Substitutions in an antibody Fv designed against a Halostagnicola protein

The target was a DUF7344 domain-containing protein from Halostagnicola, possibly a single domain of it.

Target sequence: MSRETAYRLLSKSRRRHLLTLLFELEEESLETLGRKIAARETDESPSDVPERTYTRVVTALIHCHIPYLADYGLVDYDRETRTVTLETAARERFPFQTTEEQFFTSLAD

Starting Fv, numbered sequentially along each chain: VH: QVQLQESGPGLVAPSQSLSITCTVSGFPLSYYSVNWVRQPPGKGLEWLGMISGLGSTLYNSALKSRLSISKDNSKSQVFLKMNSLHTDDTARYYCARRRYKALLYWGQGTTLTVSS VL: DIVLTQSPASLSASVGETVTITCRASGNINGVLAWYQQKQGKSPQLLVYYASRLVDGVPSRFSGSGSGTQYSLKINSLQPEDFGSYYCQHAEDLTTTFGGGTKLEIK

Folding the sequences together gives this model.
Amino acid sequence: MSRETAYRLLSKSRRRHLLTLLFELEEESLETLGRKIAARETDESPSDVPERTYTRVVTALIHCHIPYLADYGLVDYDRETRTVTLETAARERFPFQTTEEQFFTSLAD
Amino acid sequence: QVQLQESGPGLVAPSQSLSITCTVSGFPLSYYSVNWVRQPPGKGLEWLGMISGLGSTLYNSALKSRLSISKDNSKSQVFLKMNSLHTDDTARYYCARRRYKALLYWGQGTTLTVSS
Amino acid sequence: DIVLTQSPASLSASVGETVTITCRASGNINGVLAWYQQKQGKSPQLLVYYASRLVDGVPSRFSGSGSGTQYSLKINSLQPEDFGSYYCQHAEDLTTTFGGGTKLEIK
Repeated sequence: MSRETAYRLLSKSRRRHLLTLLFELEEESLETLGRKIAARETDESPSDVPERTYTRVVTALIHCHIPYLADYGLVDYDRETRTVTLETAARERFPFQTTEEQFFTSLAD
Repeated sequence: QVQLQESGPGLVAPSQSLSITCTVSGFPLSYYSVNWVRQPPGKGLEWLGMISGLGSTLYNSALKSRLSISKDNSKSQVFLKMNSLHTDDTARYYCARRRYKALLYWGQGTTLTVSS
Repeated sequence: DIVLTQSPASLSASVGETVTITCRASGNINGVLAWYQQKQGKSPQLLVYYASRLVDGVPSRFSGSGSGTQYSLKINSLQPEDFGSYYCQHAEDLTTTFGGGTKLEIK
């Protein structure tokens, strides 16, 4: 994966948040990922996130961000279980990353 | 080839502290979490807590004040510490690795007896 | 916090019978439910994950089903080696929660 492609993949805060969560969780349901991302975007607890905001995040994840990351082999989405899994390629590309700063620092190398 | 193995003191007096080591092989601790589960004799499974690949910890709320989980990635070792032991803490202690939102890989477990 | 309630707590059955064990969740767990078998003196072994997917090597006489808050493990044509305890389990975020268990005894 080229440095330019990595910068483009990481250009959206939602994609960075999704990957950061999956580095911690290894795999997780779309629903829980959506709540956690929406909570970060609204500075709320996951249980307090407005349903409208949660729905917007999940819609963007399932239709845009997850397919984009999956095309580069970084995540896998199982439609039947609605579970997103971090792939080995992501761990190999970004071996110690959990934050946006760490992602961008690894790309400078 | 994923393997986990627990080792501990076997017998400990009440009010003392427990330290159990989980030694893993076949995967890097920096990528994968490890979970601790115990089982008192004749009773069910109780999740104790976990440490993530990145070092975050979470504990069973009923035991949180007495539990500490840490690790050494370079030695492939995870440590469970429990303070202020009671006879009720007598159990078989397991470490396990998650996959599919389930505990797919288990150690053999180690028995802790808390007795005077 | 999700609580899992298994039933029955114990069960006796004959070889060749079909048995069903149930697990009820206190809230919707969206099919994120696993089943374990534990034989006496051994570590638990994963049988089913994501409610209905069998681990490789688990006999096809085992099956899992359910959705929402209600889940079941079915064992067709019970064999002597199926004796033991069975647990359901859910995980979300960093947590893991077990049901209370079901002890299956062969008559």

All structures, and all judgments of whether binding rose, fell or held steady, were computed rather than measured.

The first candidate, VH S33V/R98K/R99K plus VL D93N, was predicted to be a far weaker binder than the starting design, which stayed as the template. It could not be placed reliably on the target. VH Ser33 had hydrogen-bonded to target Glu26 through both backbone and side chain, and VL Asp93 had formed a salt bridge with target Lys36. Valine has no hydroxyl and asparagine no charge, so either substitution could have mattered. The VH arginines had only grazed the target.

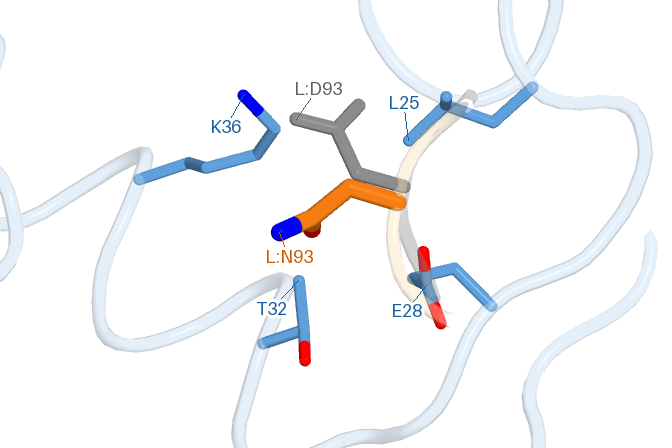
VL D93N, laid onto the template's pose near target Glu28 and Lys36, with the old side chain gray, the new one orange and target residues blue. Here and below, any dashes link polar atoms that lie close in one sampled model; the text goes by what most predictions agree on, which may be fewer bonds.

With VH R98K/R99K/Y100H alone, modelled binding moved upward, and this candidate became the template. VH His100 kept the tyrosine's backbone hydrogen bond to target Glu27, Lys98 brushed target Glu26, and Lys99 made no lasting contact. Nothing new at the interface explained the gain. It did suggest that the lysines were not the first candidate's problem.

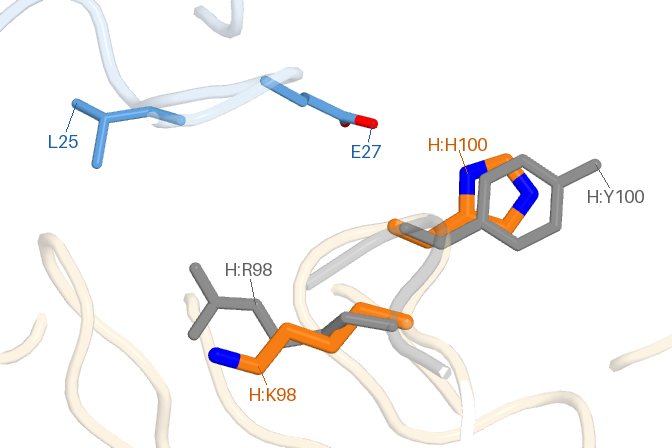
VH Y100H and R98K beside target Leu25 and Glu27.

The computed affinity of VH Y31N/L54V/S56K plus VL Y50N came out far behind the template's, with no dependable bound structure. VH Tyr31 had rested on target Arg91, VH Leu54 on target Phe23, Glu24 and Thr98, and VL Tyr50 on target Thr81 and Thr83. All were shortened, while VH Ser56 lost the hydroxyl that bonded to target Glu24. The damage could not be assigned to any one position.

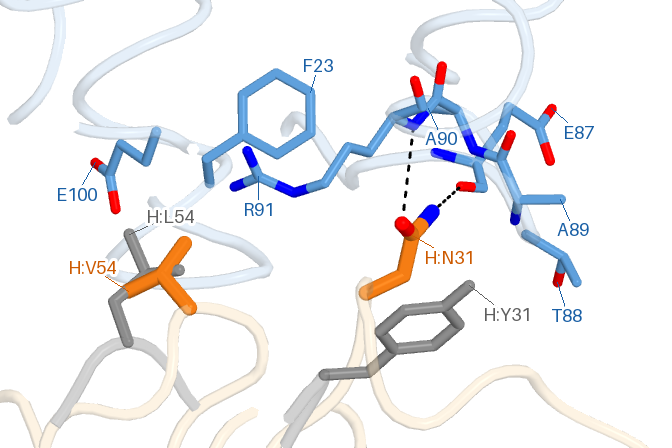
VH Y31N and L54V with target residues including Phe23, Thr88 and Arg91.

VH Y32E/L54I plus VL D93S/L94Y sharply decreased predicted affinity and also left the binding position uncertain. VH Tyr32 had lain against target Glu26, so a glutamate there risked repulsion. Serine at VL 93 could not keep the salt bridge to target Lys36. The other substitutions reshaped the leucines that had fitted against target Phe23 and Leu25.

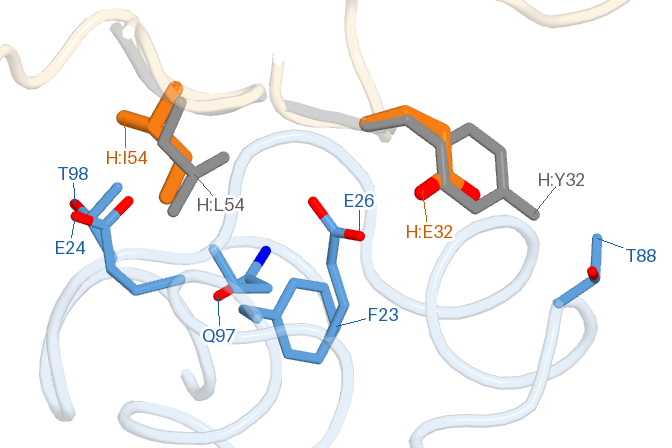
VH L54I and Y32E, laid onto the template's pose near target Phe23, Glu24 and Glu26.

VH K98R/K99R/H100Y plus VL N30D was expected to weaken binding greatly. It restored the original CDR-H3 and put an acid where VL Asn30 had skimmed target Glu31. VL Asp30 made no stable contact, and hydrogen bonds from VL Glu92 to target Thr32 and from the VL Asp93 backbone to target Glu28 disappeared. Repulsion from Glu31 may have contributed, but its effect could not be separated from undoing the earlier gain.

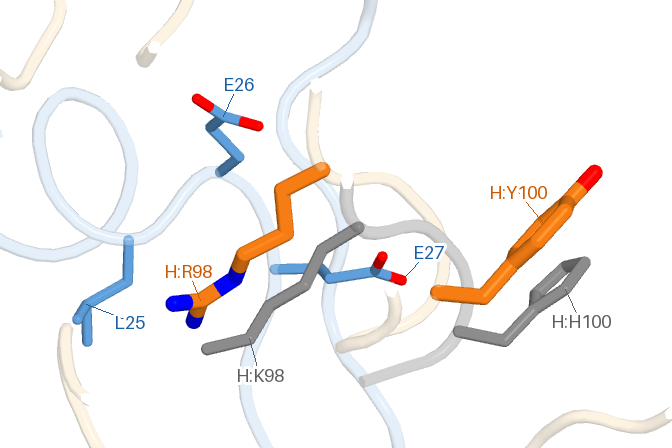
VH H100Y and K98R beside target Leu25, Glu26 and Glu27.

The VH S56T/T57E/L58K plus VL T96I candidate was a stronger binder in the prediction and became the template. Only VH Thr56 touched the target consistently, keeping serine's hydrogen bond to Glu24. Elsewhere, VH Tyr31 gained contact with target Thr88 and VL Leu94 with target Glu24, suggesting a small change in seating. The VL Glu92 and Asp93 hydrogen bonds vanished here too, so they were evidently dispensable.

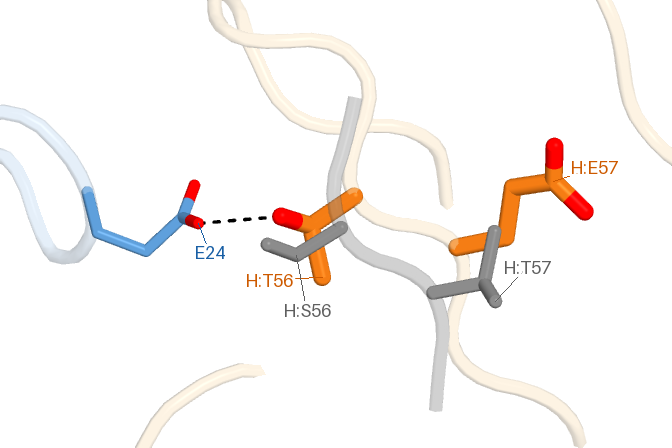
VH S56T and T57E near target Glu24.

After VH L54R/T56R/K101N plus VL Y50D, modelled binding moved steeply downward, and no reliable complex emerged. Arginines might seem suited to target Glu24, but they replaced a hydrophobic contact and a short hydrogen bond donor with long, charged chains. VH Asn101 also gave up the lysine's salt bridge to target Glu28, and VL Asp50 put an acid where tyrosine had bonded to target Glu27.

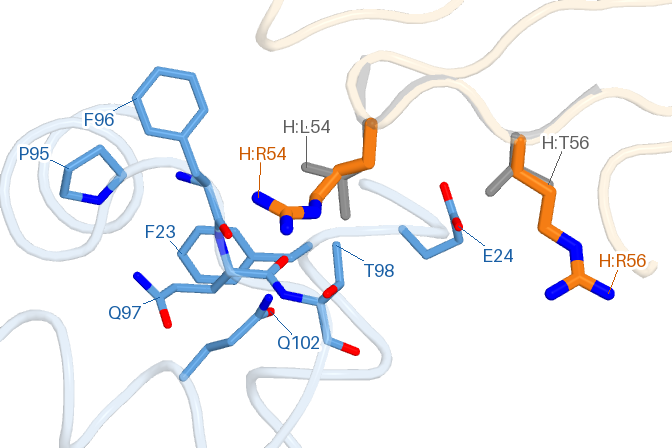
VH L54R and T56R, laid onto the template's pose near target Phe23, Glu24 and Thr98.

For VH S52E plus VL N30D/L94D, predicted affinity fell far behind the template's, and the Fv found no convincing position. Each substitution placed a negative charge near a target glutamate. VH Ser52 had hydrogen-bonded to Glu24, VL Asn30 had been close to Glu31, and VL Leu94 had covered Glu24 and Leu25. Repulsion and lost hydrophobic contact were plausible causes.

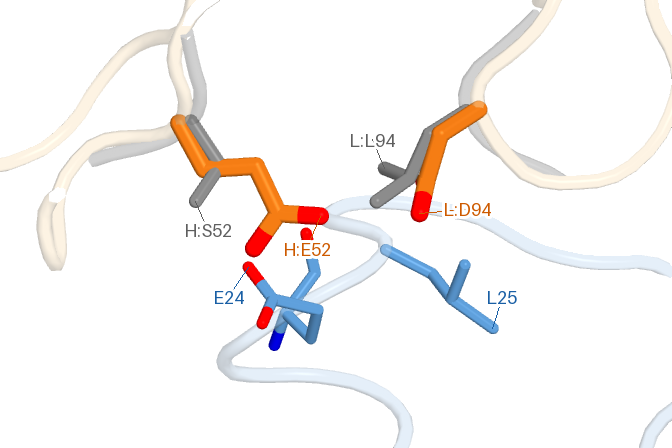
VL L94D and VH S52E, laid onto the template's pose beside target Glu24 and Leu25.

VH E57T/H100Y plus VL V55L/D93E did not appreciably alter computed affinity, so the template was kept. The longer VL Glu93 preserved the salt bridge to target Lys36 and lay against Leu25, Thr32 and Lys36, without a net gain. VH 100 only grazed target Glu27 as either residue, and the other positions made no regular contact.

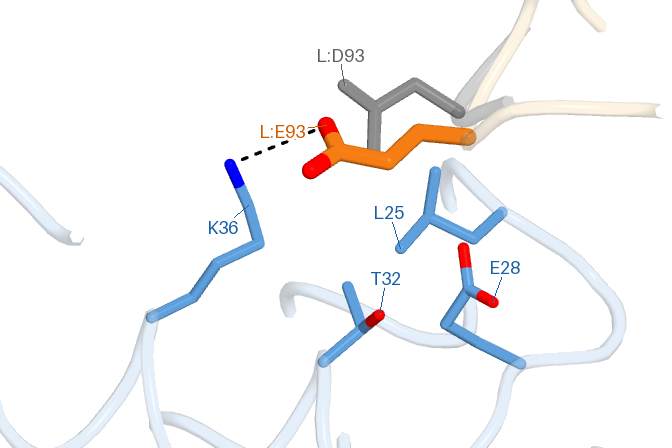
VL D93E among target Leu25, Glu28, Thr32 and Lys36.

VH Y31F plus VL Y50E/R53Q was expected to weaken binding severely. VH Phe31 stayed against target Arg91 but lost the backbone hydrogen bond to it and the contact with Thr88. VL Gln53 traded a salt bridge to target Glu80 for contact with Thr81. VL Glu50 lost all the tyrosine's contacts, with target Glu27, Thr81 and Thr83. An acid probably suited this spot poorly, although it was not tested alone.

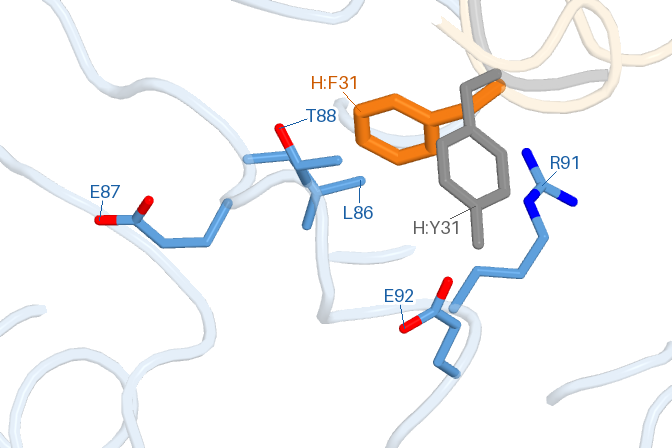
VH Y31F near target Thr88, Arg91 and Glu92.

The VH H100T/K101Y plus VL Y50L/R53Y candidate was modelled as a weaker binder than the template. VH Tyr101 spread across target Glu27, Glu28 and Thr83 and hydrogen-bonded to Thr83 and the Ser29 backbone, but the salt bridge to Glu28 was gone. VH Thr100 made a backbone hydrogen bond to target Glu27. VL Leu50 held only target Thr81, and VL Tyr53 leaned on Glu80 without pairing charges. The added contacts apparently did not repay the losses.

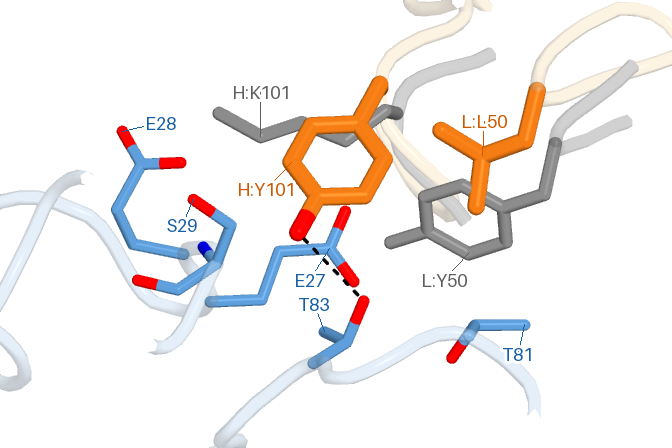
VH K101Y and VL Y50L near target Glu27, Glu28, Ser29, Thr81 and Thr83.

With VH L29V/K99R/H100Y plus VL D93E, predicted binding moved neither up nor down to any real degree. VL Glu93 again paired with target Lys36, though it sat close to the like-charged Glu28, as aspartate had. VH 29 and 99 made no persistent contact. VH Tyr32 picked up target Glu26 and Thr88, while VH Tyr31 left Thr88 and VL Leu94 left Glu24, perhaps an even exchange.

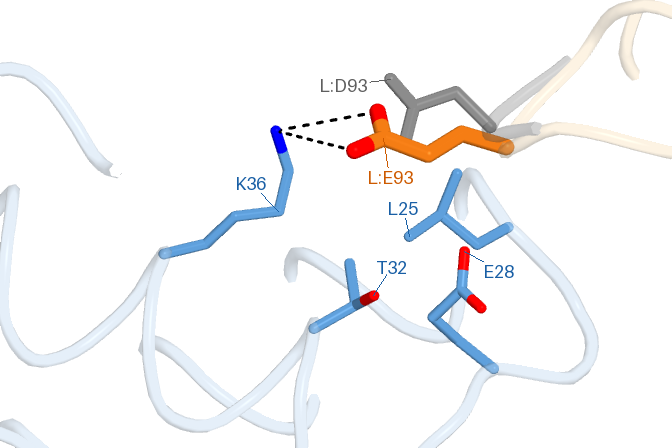
VL D93E with target Leu25, Glu28, Thr32 and Lys36.

The computed affinity of VH L29V/Y31G plus VL D93E came out about even with the template's. Glycine removed the ring that had lain on target Thr88 and Arg91, yet the backbone hydrogen bond to Arg91 survived. Neighbouring VH Tyr32 now leaned on Arg91 and hydrogen-bonded to it, and VL Glu93 kept its salt bridge. The ring at VH 31 thus seemed expendable, at least when its neighbour could compensate.

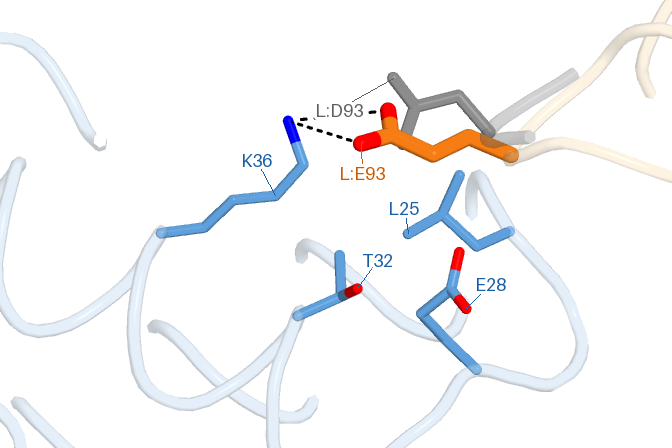
VL D93E beside target Lys36, with Leu25, Glu28 and Thr32 nearby.

VH K98R/H100Y plus VL V55L/I96V left predicted affinity essentially unchanged. VH Arg98 brushed target Leu25 through Glu27, the backbones of VH Tyr100 and Lys101 bonded to Glu27, and neither VL substitution engaged the target. Each original residue at VH 98 to 100 had now returned in some candidate without a net cost, so none of their replacements looked essential by itself.

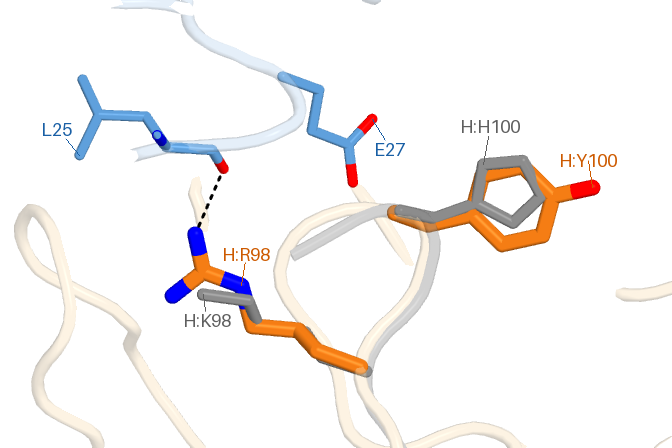
VH K98R and H100Y near target Leu25 and Glu27.

VL Y50W/R53H was expected to improve binding, and it became the template. VL Trp50 lost the tyrosine's hydrogen bond to target Glu27 but covered Ser29 as well as Thr81 and Thr83. VL His53 gave up the salt bridge to target Glu80 and settled against Thr81. Broad ring contact with these small side chains appeared to be worth more than the polar links, though the two substitutions shared the credit.

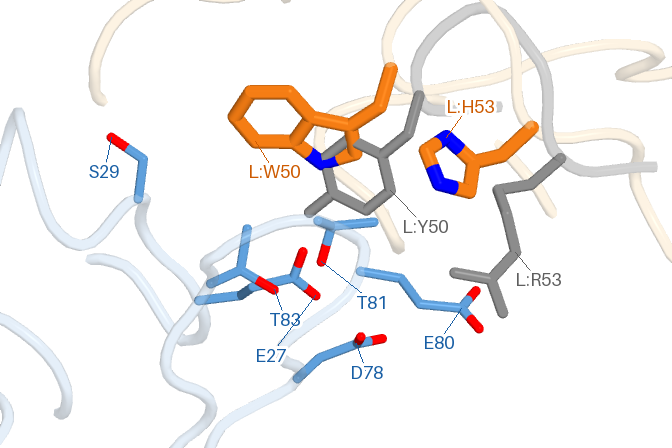
VL Y50W and R53H near target Glu27, Ser29, Glu80, Thr81 and Thr83.

The VH T56Y plus VL W50Q candidate was predicted to be a much weaker binder than this template, and its placement was unreliable. Glutamine removed the ring covering target Ser29, Thr81 and Thr83. Tyrosine kept a hydroxyl at VH 56, but much farther from the backbone than the one with which threonine had bonded to target Glu24. Either could have disrupted the fit.

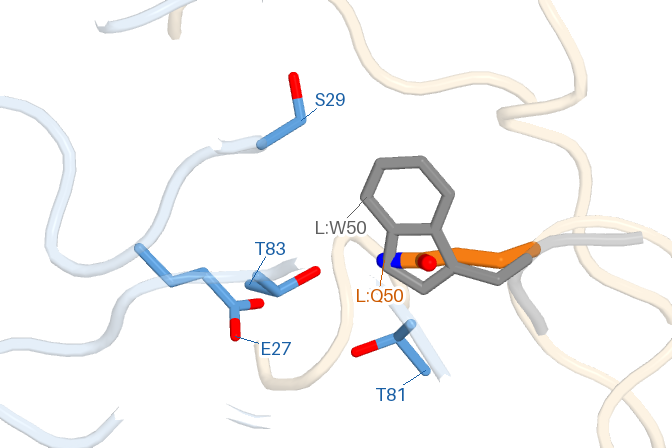
VL W50Q beside target Glu27, Ser29, Thr81 and Thr83.

After VH Y32H/S33D/T56I, modelled binding dropped a long way. VH His32 remained marginal, while VH Asp33 kept the backbone bond to target Glu26 but replaced serine's side-chain bond with a like charge. VH Ile56 touched target Glu24 but could not hydrogen-bond to it, and VH Ser52 and Leu54 lost their hold on that residue too. Both target glutamates seemed to need small hydroxyl-bearing partners.

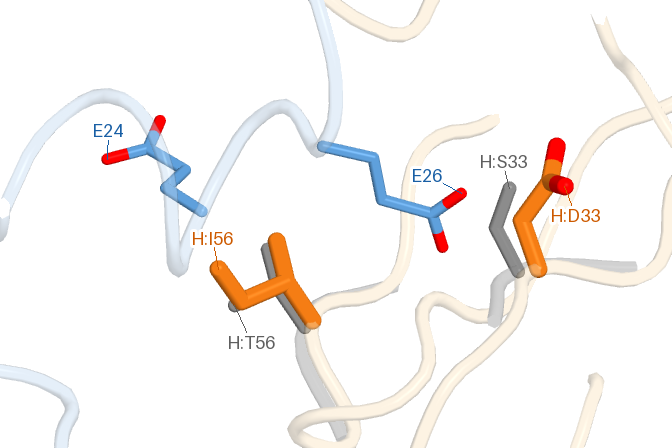
VH S33D and T56I beside target Glu24 and Glu26.

VH Y32W/K101Y greatly decreased computed affinity and gave no trustworthy complex. Tryptophan added bulk where VH Tyr32 had only lightly met target Glu26 and Thr88, and tyrosine at VH 101 again removed the salt bridge to target Glu28. Every candidate lacking that lysine was predicted to lose ground, although each carried other substitutions.

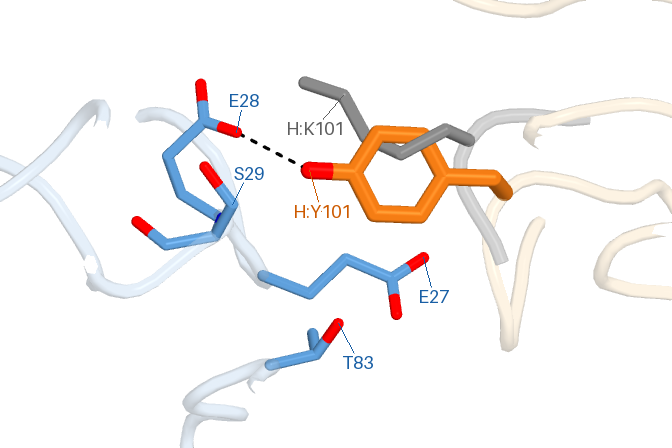
VH K101Y near target Glu27, Glu28, Ser29 and Thr83.

The best design overall carried VH S56T/T57E/L58K/R98K/R99K/Y100H and VL Y50W/R53H/T96I. It was predicted to bind far more strongly than the starting Fv, with a confidently modelled interface.

Final sequence: VH: QVQLQESGPGLVAPSQSLSITCTVSGFPLSYYSVNWVRQPPGKGLEWLGMISGLGTEKYNSALKSRLSISKDNSKSQVFLKMNSLHTDDTARYYCARKKHKALLYWGQGTTLTVSS VL: DIVLTQSPASLSASVGETVTITCRASGNINGVLAWYQQKQGKSPQLLVYWASHLVDGVPSRFSGSGSGTQYSLKINSLQPEDFGSYYCQHAEDLTITFGGGTKLEIK

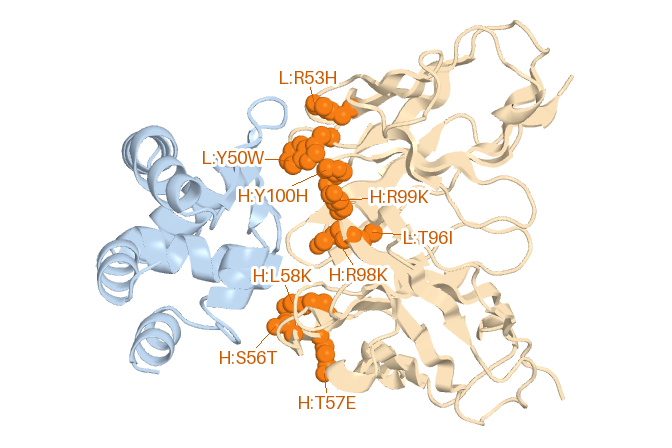
The whole final complex, with the target pale blue, the binder pale orange and side chains that differ from the start as orange spheres.

Because substitutions always came in groups, preferences at single positions remained inferences. Along the target's acidic stretch, the predictions favored small hydroxyl-bearing residues: serine at VH 33 for Glu26, and serine at VH 52 with threonine or serine at VH 56 for Glu24. They favored lysine at VH 101 for target Glu28, and either aspartate or glutamate at VL 93 for target Lys36.

Around these polar contacts, they favored leucine at VH 54 against target Phe23 and Thr98, leucine at VL 94 against target Leu25, and a large aromatic at VL 50 over target Ser29, Thr81 and Thr83, best as tryptophan paired with VL His53. VH 31 held target Arg91 through its backbone and could spare its ring, while VH 98 to 100 tolerated conservative exchanges.

The predictions disfavored new acids facing the target's glutamates, bulky or hydroxyl-free residues at VH 56, smaller side chains at VL 50, and trading the VH 101 salt bridge for a wider spread of contacts.